The antibody covers a largely helical surface of the target, a halobacterial output domain-containing protein. Hydrophobic and acidic side chains lie side by side here, and the site extends across neighbouring loops onto a strand.

Target sequence: MSDNDIVGEVIEAIAQSDNMDASEVDFILADYIDPVVLEKLENMDDGIWEFTFRVSDHQVRLTHGGTIFIDGMKYKACSGKQK

Starting antibody Fv: VH: QVQLVQSGAEVKKPGSSVKVSCKASGGTLSDYLLHWVRQAPGQGLEWMGGIIAPIDVVDYNQRFKGRVTITADESTSTAYMELSSLRSEDTAVYYCARFGVRDSDGERRDYWGQGTLVTVSS VL: DIVMTQTPLSLSVTPGQPASISCRSSQSLSRKYFGNLLHWYLQKPGQSPQLLIYFISNRFSGVPDRFSGSGSGTDFTLKISRVEAEDVGVYYCMQGVKSPYTFGQGTKLEIK

Predicted structure:
């Protein structure tokens, strides 16, 4: 599973939603959101926030604490394979 | 369609502050990073920072740490950049800009304000 | 900070002749899944900068096809196949990969 920053986790989450490997995605994330925005959000120390944006035909919602939702479905970072 | 309209030129003394406004006319401040870029006379472009207005998150160039404050007022679709402790080398044209990510209609647009000349002289 | 270095800093070109501007970054601008966030801007005299090329090689809407961009990694090139009088101004490369966003020093293009 992802051992990457928030950028890698967003890509993994979208790929999982589409039942793909992350290497198979056909979009460019920077078309939809600046990478520095994601990095800034990852490094926020406190606060209660969420941020929603589109990538291709998906809605991505990021929350404080690092939870990612794709089209309303919670993404579960790798701790073991789940279906 | 959307235009970024900035406040007028200012003449300031060293040690004072300036606050430049940037209004999104014909639309709203975007969910994208709204940037502030400056250009000293005869010189290149220098990024100062940017704001994600809906969540009030700001990213600053460390070179301006402690002197720049970037804010936004969504009710008026206006962003602000305040530069304090002005020096003569802060004389520059200050731009607000939204760099070219796709809009909600899928079209890539690149928006720059007209620039605001700030002259710092004694 | 990613340093962007342009060469030459000044060009004087006879109308109809080609021009080429180099931009070098201190770090690779190539990121998997992000593409290459290298852009070219033109600032015409008395105007704000305007986007010419994004993601290395894509022409922005309304940009004539005599403008082209190429490169990868740390080395990038903007080419104008036939310079016209309306092309005068200062050309900047810019990286959007990592904060702070940084520009090259600019290349001033003049007509001979």
């Amino acid at each position: 599973m992802s051992d990457n920053d928030i950028v890698g986790e967003v890509i993994e989450a979208i790929a999982q939603s589409d039942n793909m490997d992350a290497s198979e995605v056909d979009f460019i994330l920077a078309d939809y959101i600046d990478p520095v925005v994601l990095e800034k959000l990852e490094n926020m120390d406190d606060g209660i926030w969420e941020f929603t944006f589109r990538v291709s035909d998906h809605q991505v919602r990021l929350t404080h604490g690092g939870t990612i939702f794709i089209d309303g479905m919670k993404y579960k970072a790798c701790s073991g394979k789940q279906k | 369609q959307v235009q970024l309209v900035q406040s007028g030129a200012e003449v300031k003394k060293p040690g004072s502050s300036v606050k430049v406004s940037c209004k999104a006319s014909g639309g709203t401040l975007s969910d994208y990073l709204l940037h502030w870029v400056r250009q000293a006379p005869g010189q290149g472009l220098e990024w100062m920072g940017g704001i994600i207005a809906p969540i009030d998150v700001v990213d600053y160039n460390q070179r301006f740490k402690g002197r720049v404050t970037i804010t936004a007022d969504e009710s008026t679709s206006t962003a602000y950049m305040e530069l304090s402790s002005l020096r003569s080398e802060d004389t520059a044209v200050y731009y607000c800009a939204r760099f070219g990510v796709r809009d909600s209609d899928g079209e890539r647009r690149d928006y720059w304000g007209q620039g605001t000349l700030v002259t710092v002289s004694s | 900070d990613i340093v962007m270095t342009q060469t030459p800093l000044s060009l004087s070109v006879t109308p109809g002749q080609p021009a080429s501007i180099s931009c070098r970054s201190s770090q690779s601008l190539s990121r998997k899944y992000f593409g290459n966030l290298l852009h070219w801007y033109l600032q015409k005299p008395g105007q704000s900068p305007q986007l010419l090329i994004y993601f290395i090689s894509n022409r922005f809407s309304g940009v004539p096809d005599r403008f082209s961009g190429s490169g990868s990694g740390t080395d990038f090139t903007l080419k104008i196949s036939r310079v016209e009088a309306e092309d005068v101004g200062v050309y900047y490369c810019m990286q959007g990969v990592k904060s702070p966003y940084t520009f090259g020093q600019g290349t001033k293009l003049e007509i001979k």

Residues are numbered sequentially along each chain, not by an antibody convention. Every structure and every effect on binding described here comes from computation, not experiment. The baseline is the best design so far, initially the starting Fv.

## Mutant 1

We begin with light-chain R31P/F34Y/F55L. Arg31 forms a salt bridge with target Glu39, Phe34 rests on target Val7, Leu29, Ala30 and Pro35, and Phe55 on target Ile28, Ala30 and Asp31. The mutant's predicted affinity comes out behind the baseline's. Tyr34 hydrogen-bonds to target Glu39 but leaves Leu29 and Ala30, Pro31 loses the bridge, and Leu55 makes little contact. Light-chain Tyr33 also loses its backbone hydrogen bond to target Leu29, suggesting a poorly seated CDR-L1.

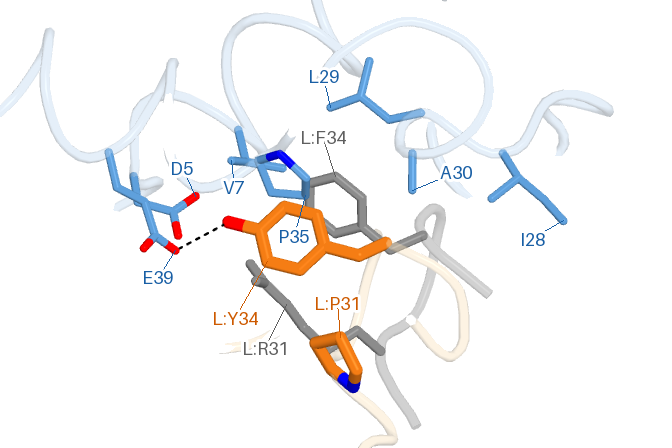
Light-chain F34Y/R31P near target Val7, Pro35 and Glu39, with old side chains gray, new ones orange and target residues blue. Here and below, any dashes link polar atoms that lie close in one sampled model; the text follows the consensus of the predictions, so the two can differ.

## Mutant 2

Heavy-chain V57I joins light-chain F34G/Y101R. Val57 touches target Lys40 and Met44, Phe34 the patch around target Pro35, and Tyr101 target Val36. With these substitutions, the antibody is expected to bind less avidly. No reliable pose emerges, though glycine would plausibly leave that hydrophobic patch uncovered.

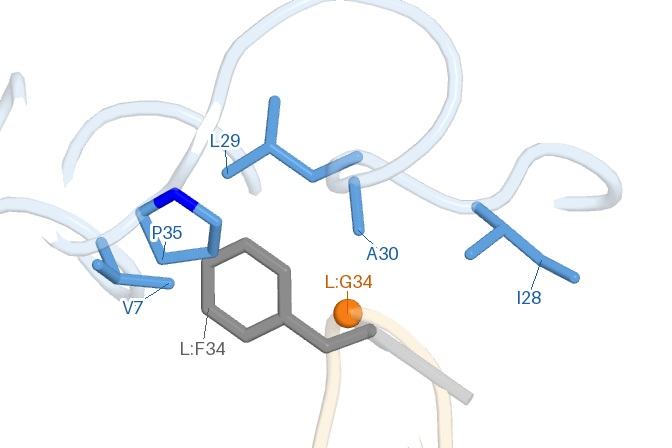
Light-chain F34G beside target Val7, Leu29 and Pro35.

## Mutant 3

Heavy-chain L33R/I52V alters two residues lying against target Val37, and light-chain R31K alters the partner of target Glu39. Predicted binding deteriorates. Arg33 shifts to target Ile33 and Asp34, while Val52 and Lys31 preserve the old contacts. Light-chain Tyr101 gains a hydrogen bond to target Asp34, perhaps too little to offset losing the backbone bond to target Leu29 again.

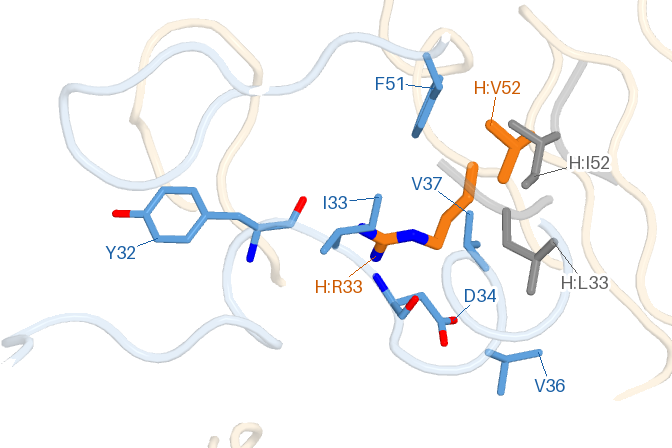
Heavy-chain L33R/I52V near target Asp34, Val37 and Phe51.

## Mutant 4

Heavy-chain D31I/I55Y accompanies light-chain Y33W. Heavy-chain Asp31 grazes target Phe51, Ile55 contacts target Leu41 and Phe51, and Tyr33 lies on target Ile11. Computed affinity falls far behind the baseline's. The larger rings may crowd the interface, but the pose is too uncertain to tell.

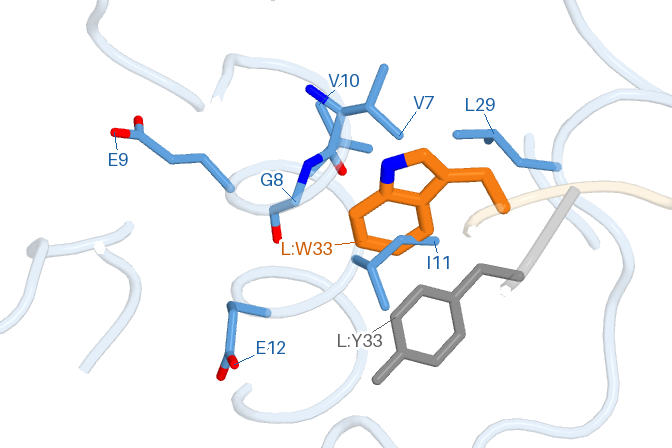
Light-chain Y33W, overlaid on the baseline pose, near target Val7, Ile11 and Leu29.

## Mutant 5

Next comes heavy-chain D31M/R102V with light-chain Y33F. Arg102 holds target Asp31 through a salt bridge and a backbone hydrogen bond, and leans on target Tyr32. This antibody is predicted to bind less avidly. Removing a positive charge from an acidic site is a possible cause, though no dependable structure supports it.

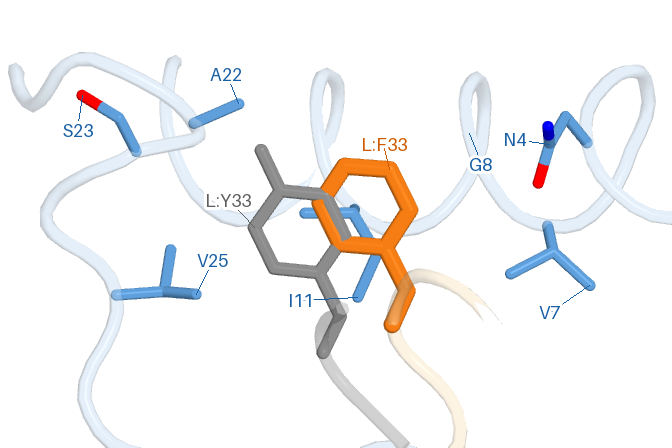
Light-chain Y33F with target Val7, Ile11 and Ala22.

## Mutant 6

Light-chain Y33H/F55G/Y101P replaces the rings that touch target Ile11, Ile28 and Val36, respectively. Modelled binding deteriorates sharply. The complex has no well-defined arrangement, so contacts cannot explain the loss.

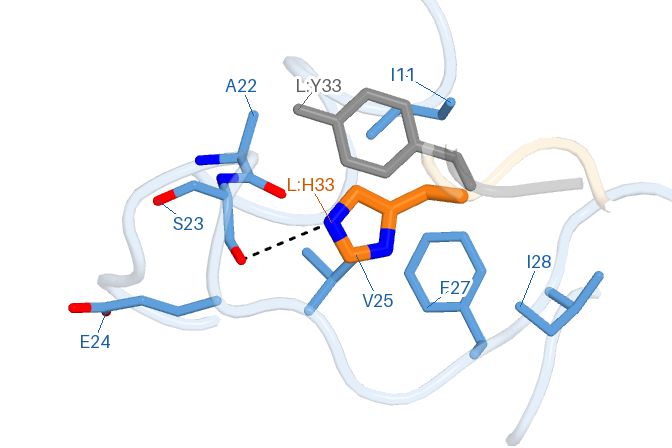
Light-chain Y33H with target Ile11, Ala22 and Phe27.

## Mutant 7

Heavy-chain I52V/D59S is paired with light-chain F55S. Ile52 contacts target Val37 and Phe51, Asp59 target Lys40, and Phe55 the stretch around target Ala30. Predicted affinity comes out far behind the baseline's. Without a trustworthy pose, the cause stays open.

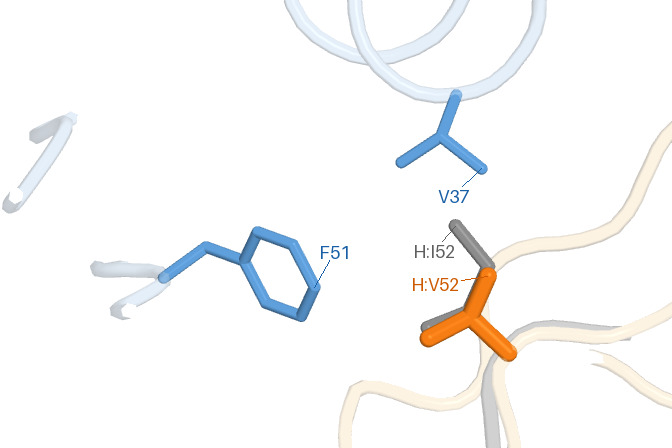
Heavy-chain I52V, placed on the baseline pose, beside target Val37 and Phe51.

## Mutant 8

Heavy-chain R102Y changes a partner of target Asp31, while light-chain L37F/F55I changes two residues resting on target Ala30. The antibody is expected to bind much less avidly. Its placement is uncertain, but the result fits the idea from mutant 5 that target Asp31 favors a cation at heavy-chain 102.

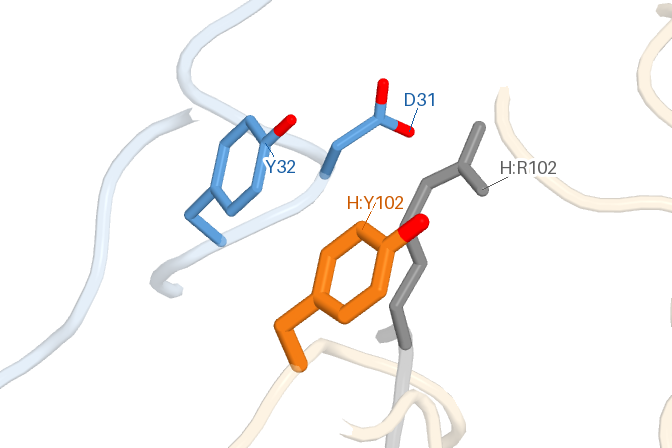
Heavy-chain R102Y with target Asp31 and Tyr32.

## Mutant 9

Light-chain R31N/Y33R/F34I rewrites the CDR-L1 residues that meet target Glu39, Ile11 and Leu29. Predicted binding holds about steady. Asn31 makes no lasting contact, but Arg33 forms salt bridges with target Asp3 and Asp5. Ile34 covers target Leu29 and Pro35 and bonds backbone to backbone with target Ala30. The new interactions apparently compensate for the old, and the baseline stays.

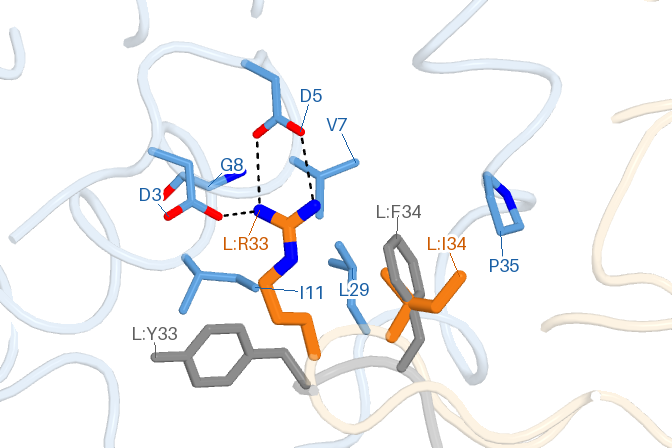
Light-chain Y33R/F34I near target Asp3, Asp5, Leu29 and Pro35.

## Mutant 10

In heavy-chain Y32L/I55A/V101F, only Ile55 starts with substantial contacts, to target Leu41 and Phe51. Computed affinity trails the baseline's. Ala55 reaches only target Phe51, and neither Leu32 nor Phe101 engages steadily. Alanine is probably too short to cover this hydrophobic patch.

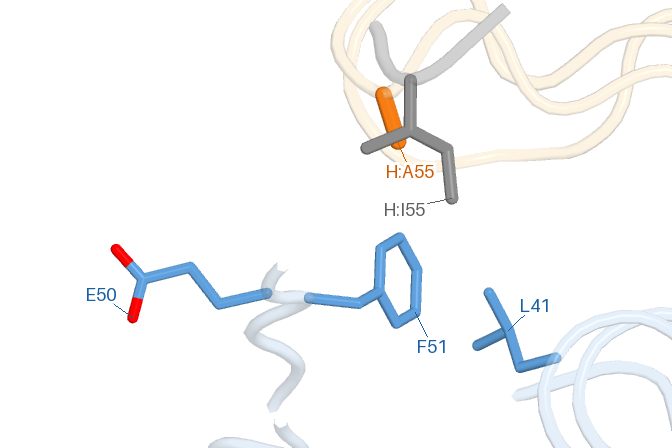
Heavy-chain I55A beside target Leu41 and Phe51.

## Mutant 11

Heavy-chain D59S comes with light-chain S99T/Y101W. Asp59 touches target Lys40, while Tyr101 rests on target Val36 and Ser99 skims it. The antibody is predicted to bind far less avidly. No credible pose shows why, although both mutants containing D59S fare badly.

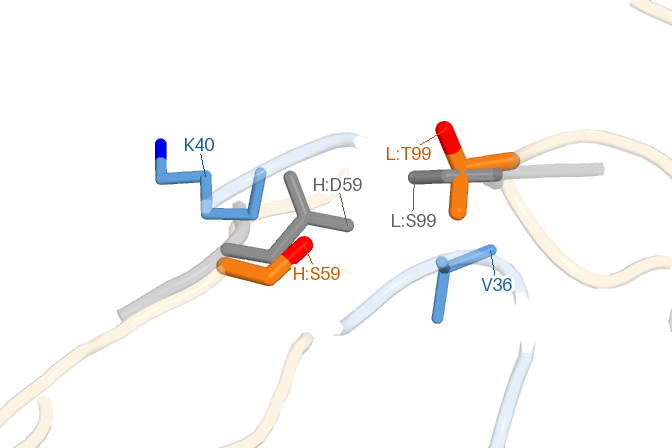
Heavy-chain D59S and light-chain S99T, overlaid on the baseline pose, near target Lys40 and Val36.

## Mutant 12

Consider heavy-chain I55V/V57L/V101K. Ile55 covers target Leu41 and Phe51, Val57 meets target Lys40 and Met44, and Val101 only brushes target Ala30, Asp31 and Asp34. Predicted binding improves, and all three substitutions enter the baseline.

Lys101 lies along target Ala30 through Ile33 and forms a salt bridge with target Asp34. Lysine seems well suited here, offering a long hydrocarbon stem for packing and a charged tip for the acid. Val55 adds target Trp49, Leu57 keeps the old partners, and CDR-H3 now reaches target Arg54, so the credit may be shared.

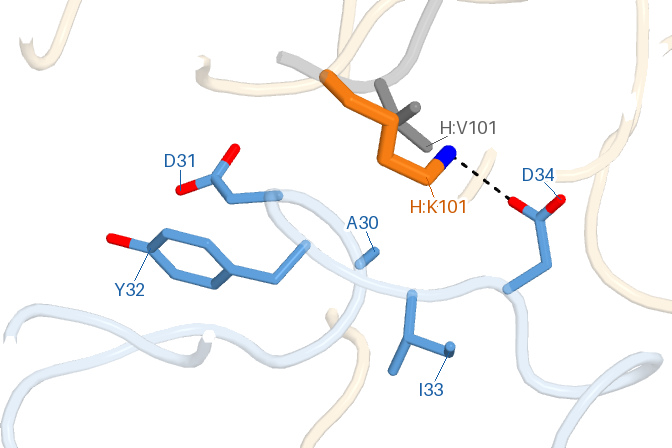
Heavy-chain V101K alongside target Ala30 through Asp34.

## Mutant 13

The substitutions are heavy-chain D31N/P54S/G100A. Heavy-chain Asp31 skims the target strand from Phe51 to Phe53, Pro54 rests on target Phe51, and Gly100 grazes target Ala30. Predicted affinity comes out ahead, making this the baseline. Asn31 settles against target Phe51 and hydrogen-bonds to the backbone of target Thr52, while Ser54 and Ala100 make only glancing contact. A neutral amide probably suits this strand better than a carboxylate, outweighing some lost contact with target Arg54.

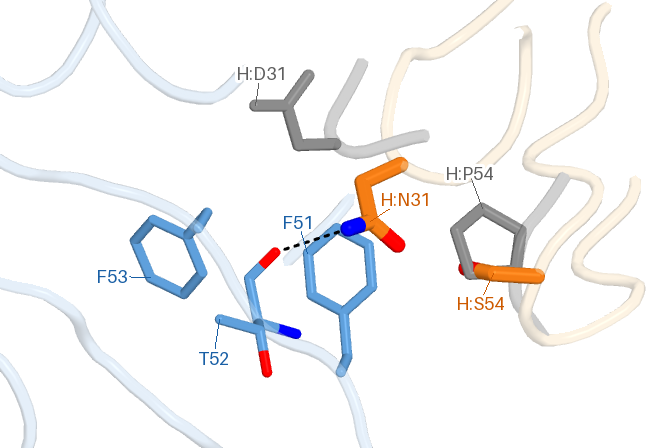
Heavy-chain D31N/P54S beside target Phe51, Thr52 and Phe53.

## Mutant 14

Heavy-chain R108I joins light-chain R31K/K98Q. The arginines pair with target Asp31 and Glu39, respectively, and Lys98 brushes target Val36. The antibody is expected to bind much as before, and the baseline is kept. Both salt bridges disappear, while Lys31 meets target Pro35 and light-chain Tyr101 meets target Asp34. Either those bridges contribute little or the new packing compensates.

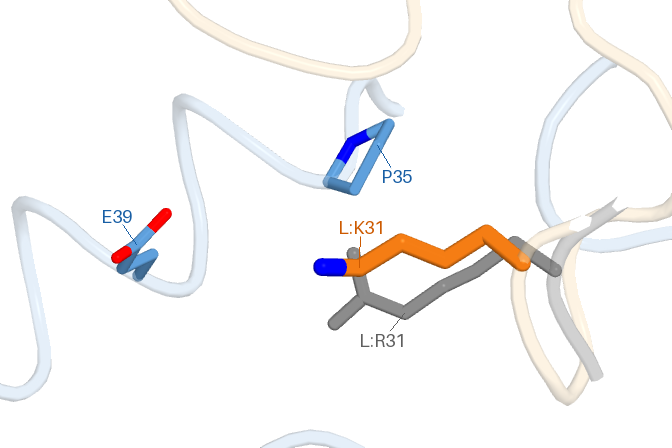
Light-chain R31K near target Pro35 and Glu39.

## Mutant 15

Heavy-chain L33Y/I52V is combined with light-chain F55A. Leu33 and Ile52 share target Val37, and Phe55 covers target Ile28, Ala30 and Asp31. Computed binding improves, and all three are carried forward.

Heavy-chain Tyr33 spans target Asp34 and Val37, Val52 retains target Val37 and Phe51, and Ala55 loses steady contact. Unlike arginine in mutant 3, tyrosine reaches the acid without giving up the hydrophobic contact, which may explain the gain. The light-chain Phe55 ring appears dispensable in this setting.

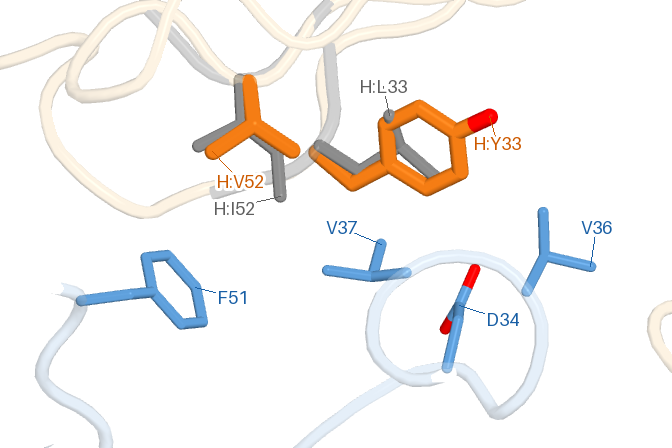
Heavy-chain L33Y/I52V near target Asp34, Val37 and Phe51.

## Mutant 16

Heavy-chain Y33W accompanies light-chain Y33F/Y54W. Heavy-chain Tyr33 covers target Asp34 and Val37, light-chain Tyr33 covers target Val7, Ile11 and Leu29, and framework Tyr54 has no stable contact. Predicted affinity lands far behind the baseline's. The pose is unresolved, so crowding by tryptophan is only a guess.

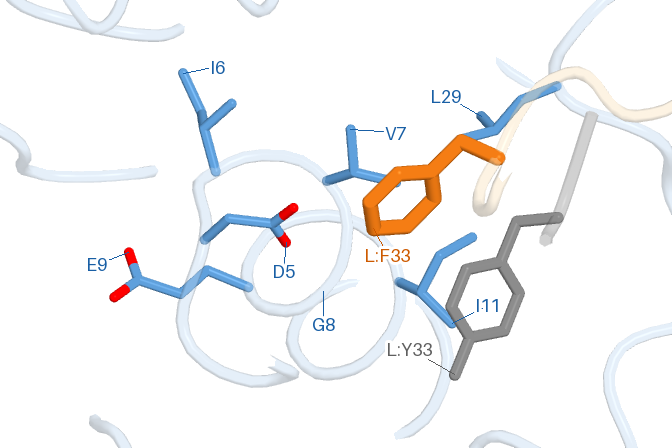
Light-chain Y33F, placed on the baseline pose, near target Val7, Ile11 and Leu29.

## Mutant 17

Heavy-chain Y33V changes the ring over target Asp34 and Val37, and light-chain F34L/L37A changes two neighbours of target Pro35. The antibody is expected to bind much less avidly. Val33 scarcely reaches the target, Leu34 covers less of it, and Ala37 disengages. The backbone bond to target Leu29 also goes. These smaller side chains probably leave the interface underfilled.

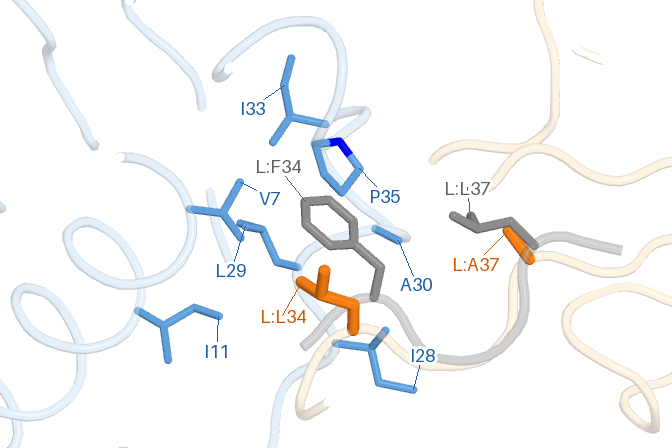
Light-chain F34L/L37A with target Val7, Leu29 and Pro35.

## Mutant 18

Heavy-chain V55I comes with light-chain F34Y/L37Y. Val55 touches target Leu41, Trp49 and Phe51, while Phe34 and Leu37 share target Pro35. Modelled binding deteriorates. Tyr37 hydrogen-bonds to the backbone of target Ala30, but Ile55 loses target Trp49 and Tyr34 keeps only target Val7 and Pro35. As in mutant 1, the backbone bond to target Leu29 is lost, suggesting that the added hydroxyl at light-chain 34 displaces the loop.

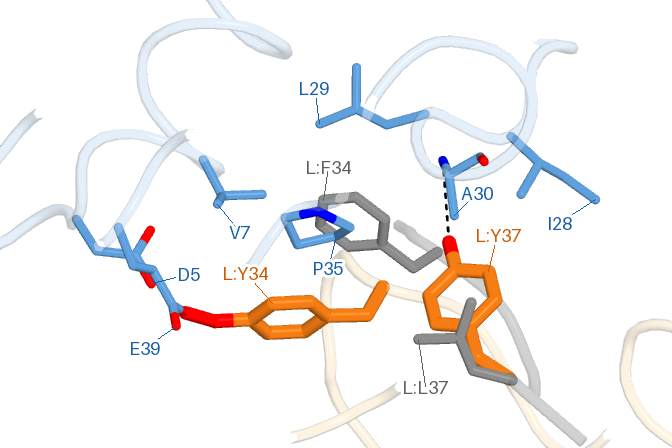
Light-chain F34Y/L37Y near target Val7, Leu29, Ala30 and Pro35.

## What the target wants

The best design is mutant 15, which carries heavy-chain D31N/L33Y/I52V/P54S/I55V/V57L/G100A/V101K and light-chain F55A. Its interface is confidently modelled, and its predicted binding is far better than the starting Fv's.

Final sequence: VH: QVQLVQSGAEVKKPGSSVKVSCKASGGTLSNYYLHWVRQAPGQGLEWMGGIVASVDLVDYNQRFKGRVTITADESTSTAYMELSSLRSEDTAVYYCARFAKRDSDGERRDYWGQGTLVTVSS VL: DIVMTQTPLSLSVTPGQPASISCRSSQSLSRKYFGNLLHWYLQKPGQSPQLLIYAISNRFSGVPDRFSGSGSGTDFTLKISRVEAEDVGVYYCMQGVKSPYTFGQGTKLEIK

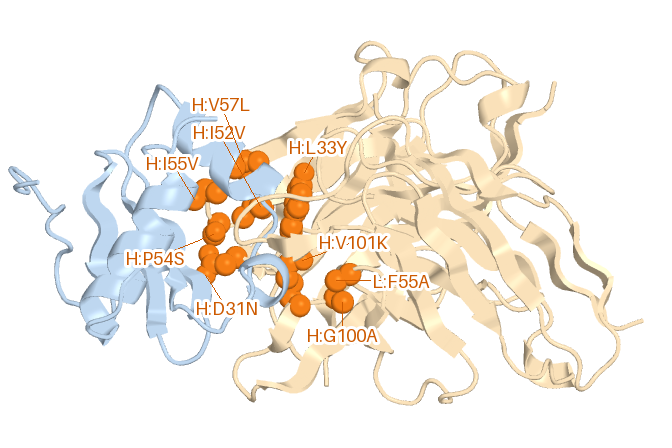
The final complex, with the target pale blue, the antibody pale orange and side chains that differ from the start as orange spheres.

The predictions favor long cationic side chains facing the target's central acids: heavy-chain Lys101 against target Asp34, and heavy-chain Arg102 against target Asp31. Nearby, they favor heavy-chain Tyr33 across target Asp34 and Val37, and a neutral amide at heavy-chain 31 beside the target strand. Medium-sized aliphatic residues at heavy-chain 52, 55 and 57 cover target Val37, Leu41, Met44, Trp49 and Phe51, while heavy-chain Asp59 pairs with target Lys40.

On the light chain, they favor a hydrophobic residue at 34, such as phenylalanine, and a CDR-L1 backbone hydrogen bond to target Leu29 or Ala30. Light-chain Tyr33, Leu37 and Tyr101 complete this surface, whereas the ring at light-chain 55 and the salt bridge to target Glu39 look optional.

Because the substitutions come in groups, each single-position lesson remains an inference. With that caution, the predictions argue against removing heavy-chain Arg102 or Asp59, replacing light-chain Tyr101, putting tyrosine or glycine at light-chain 34, and trimming heavy-chain 33 to valine or heavy-chain 55 to alanine.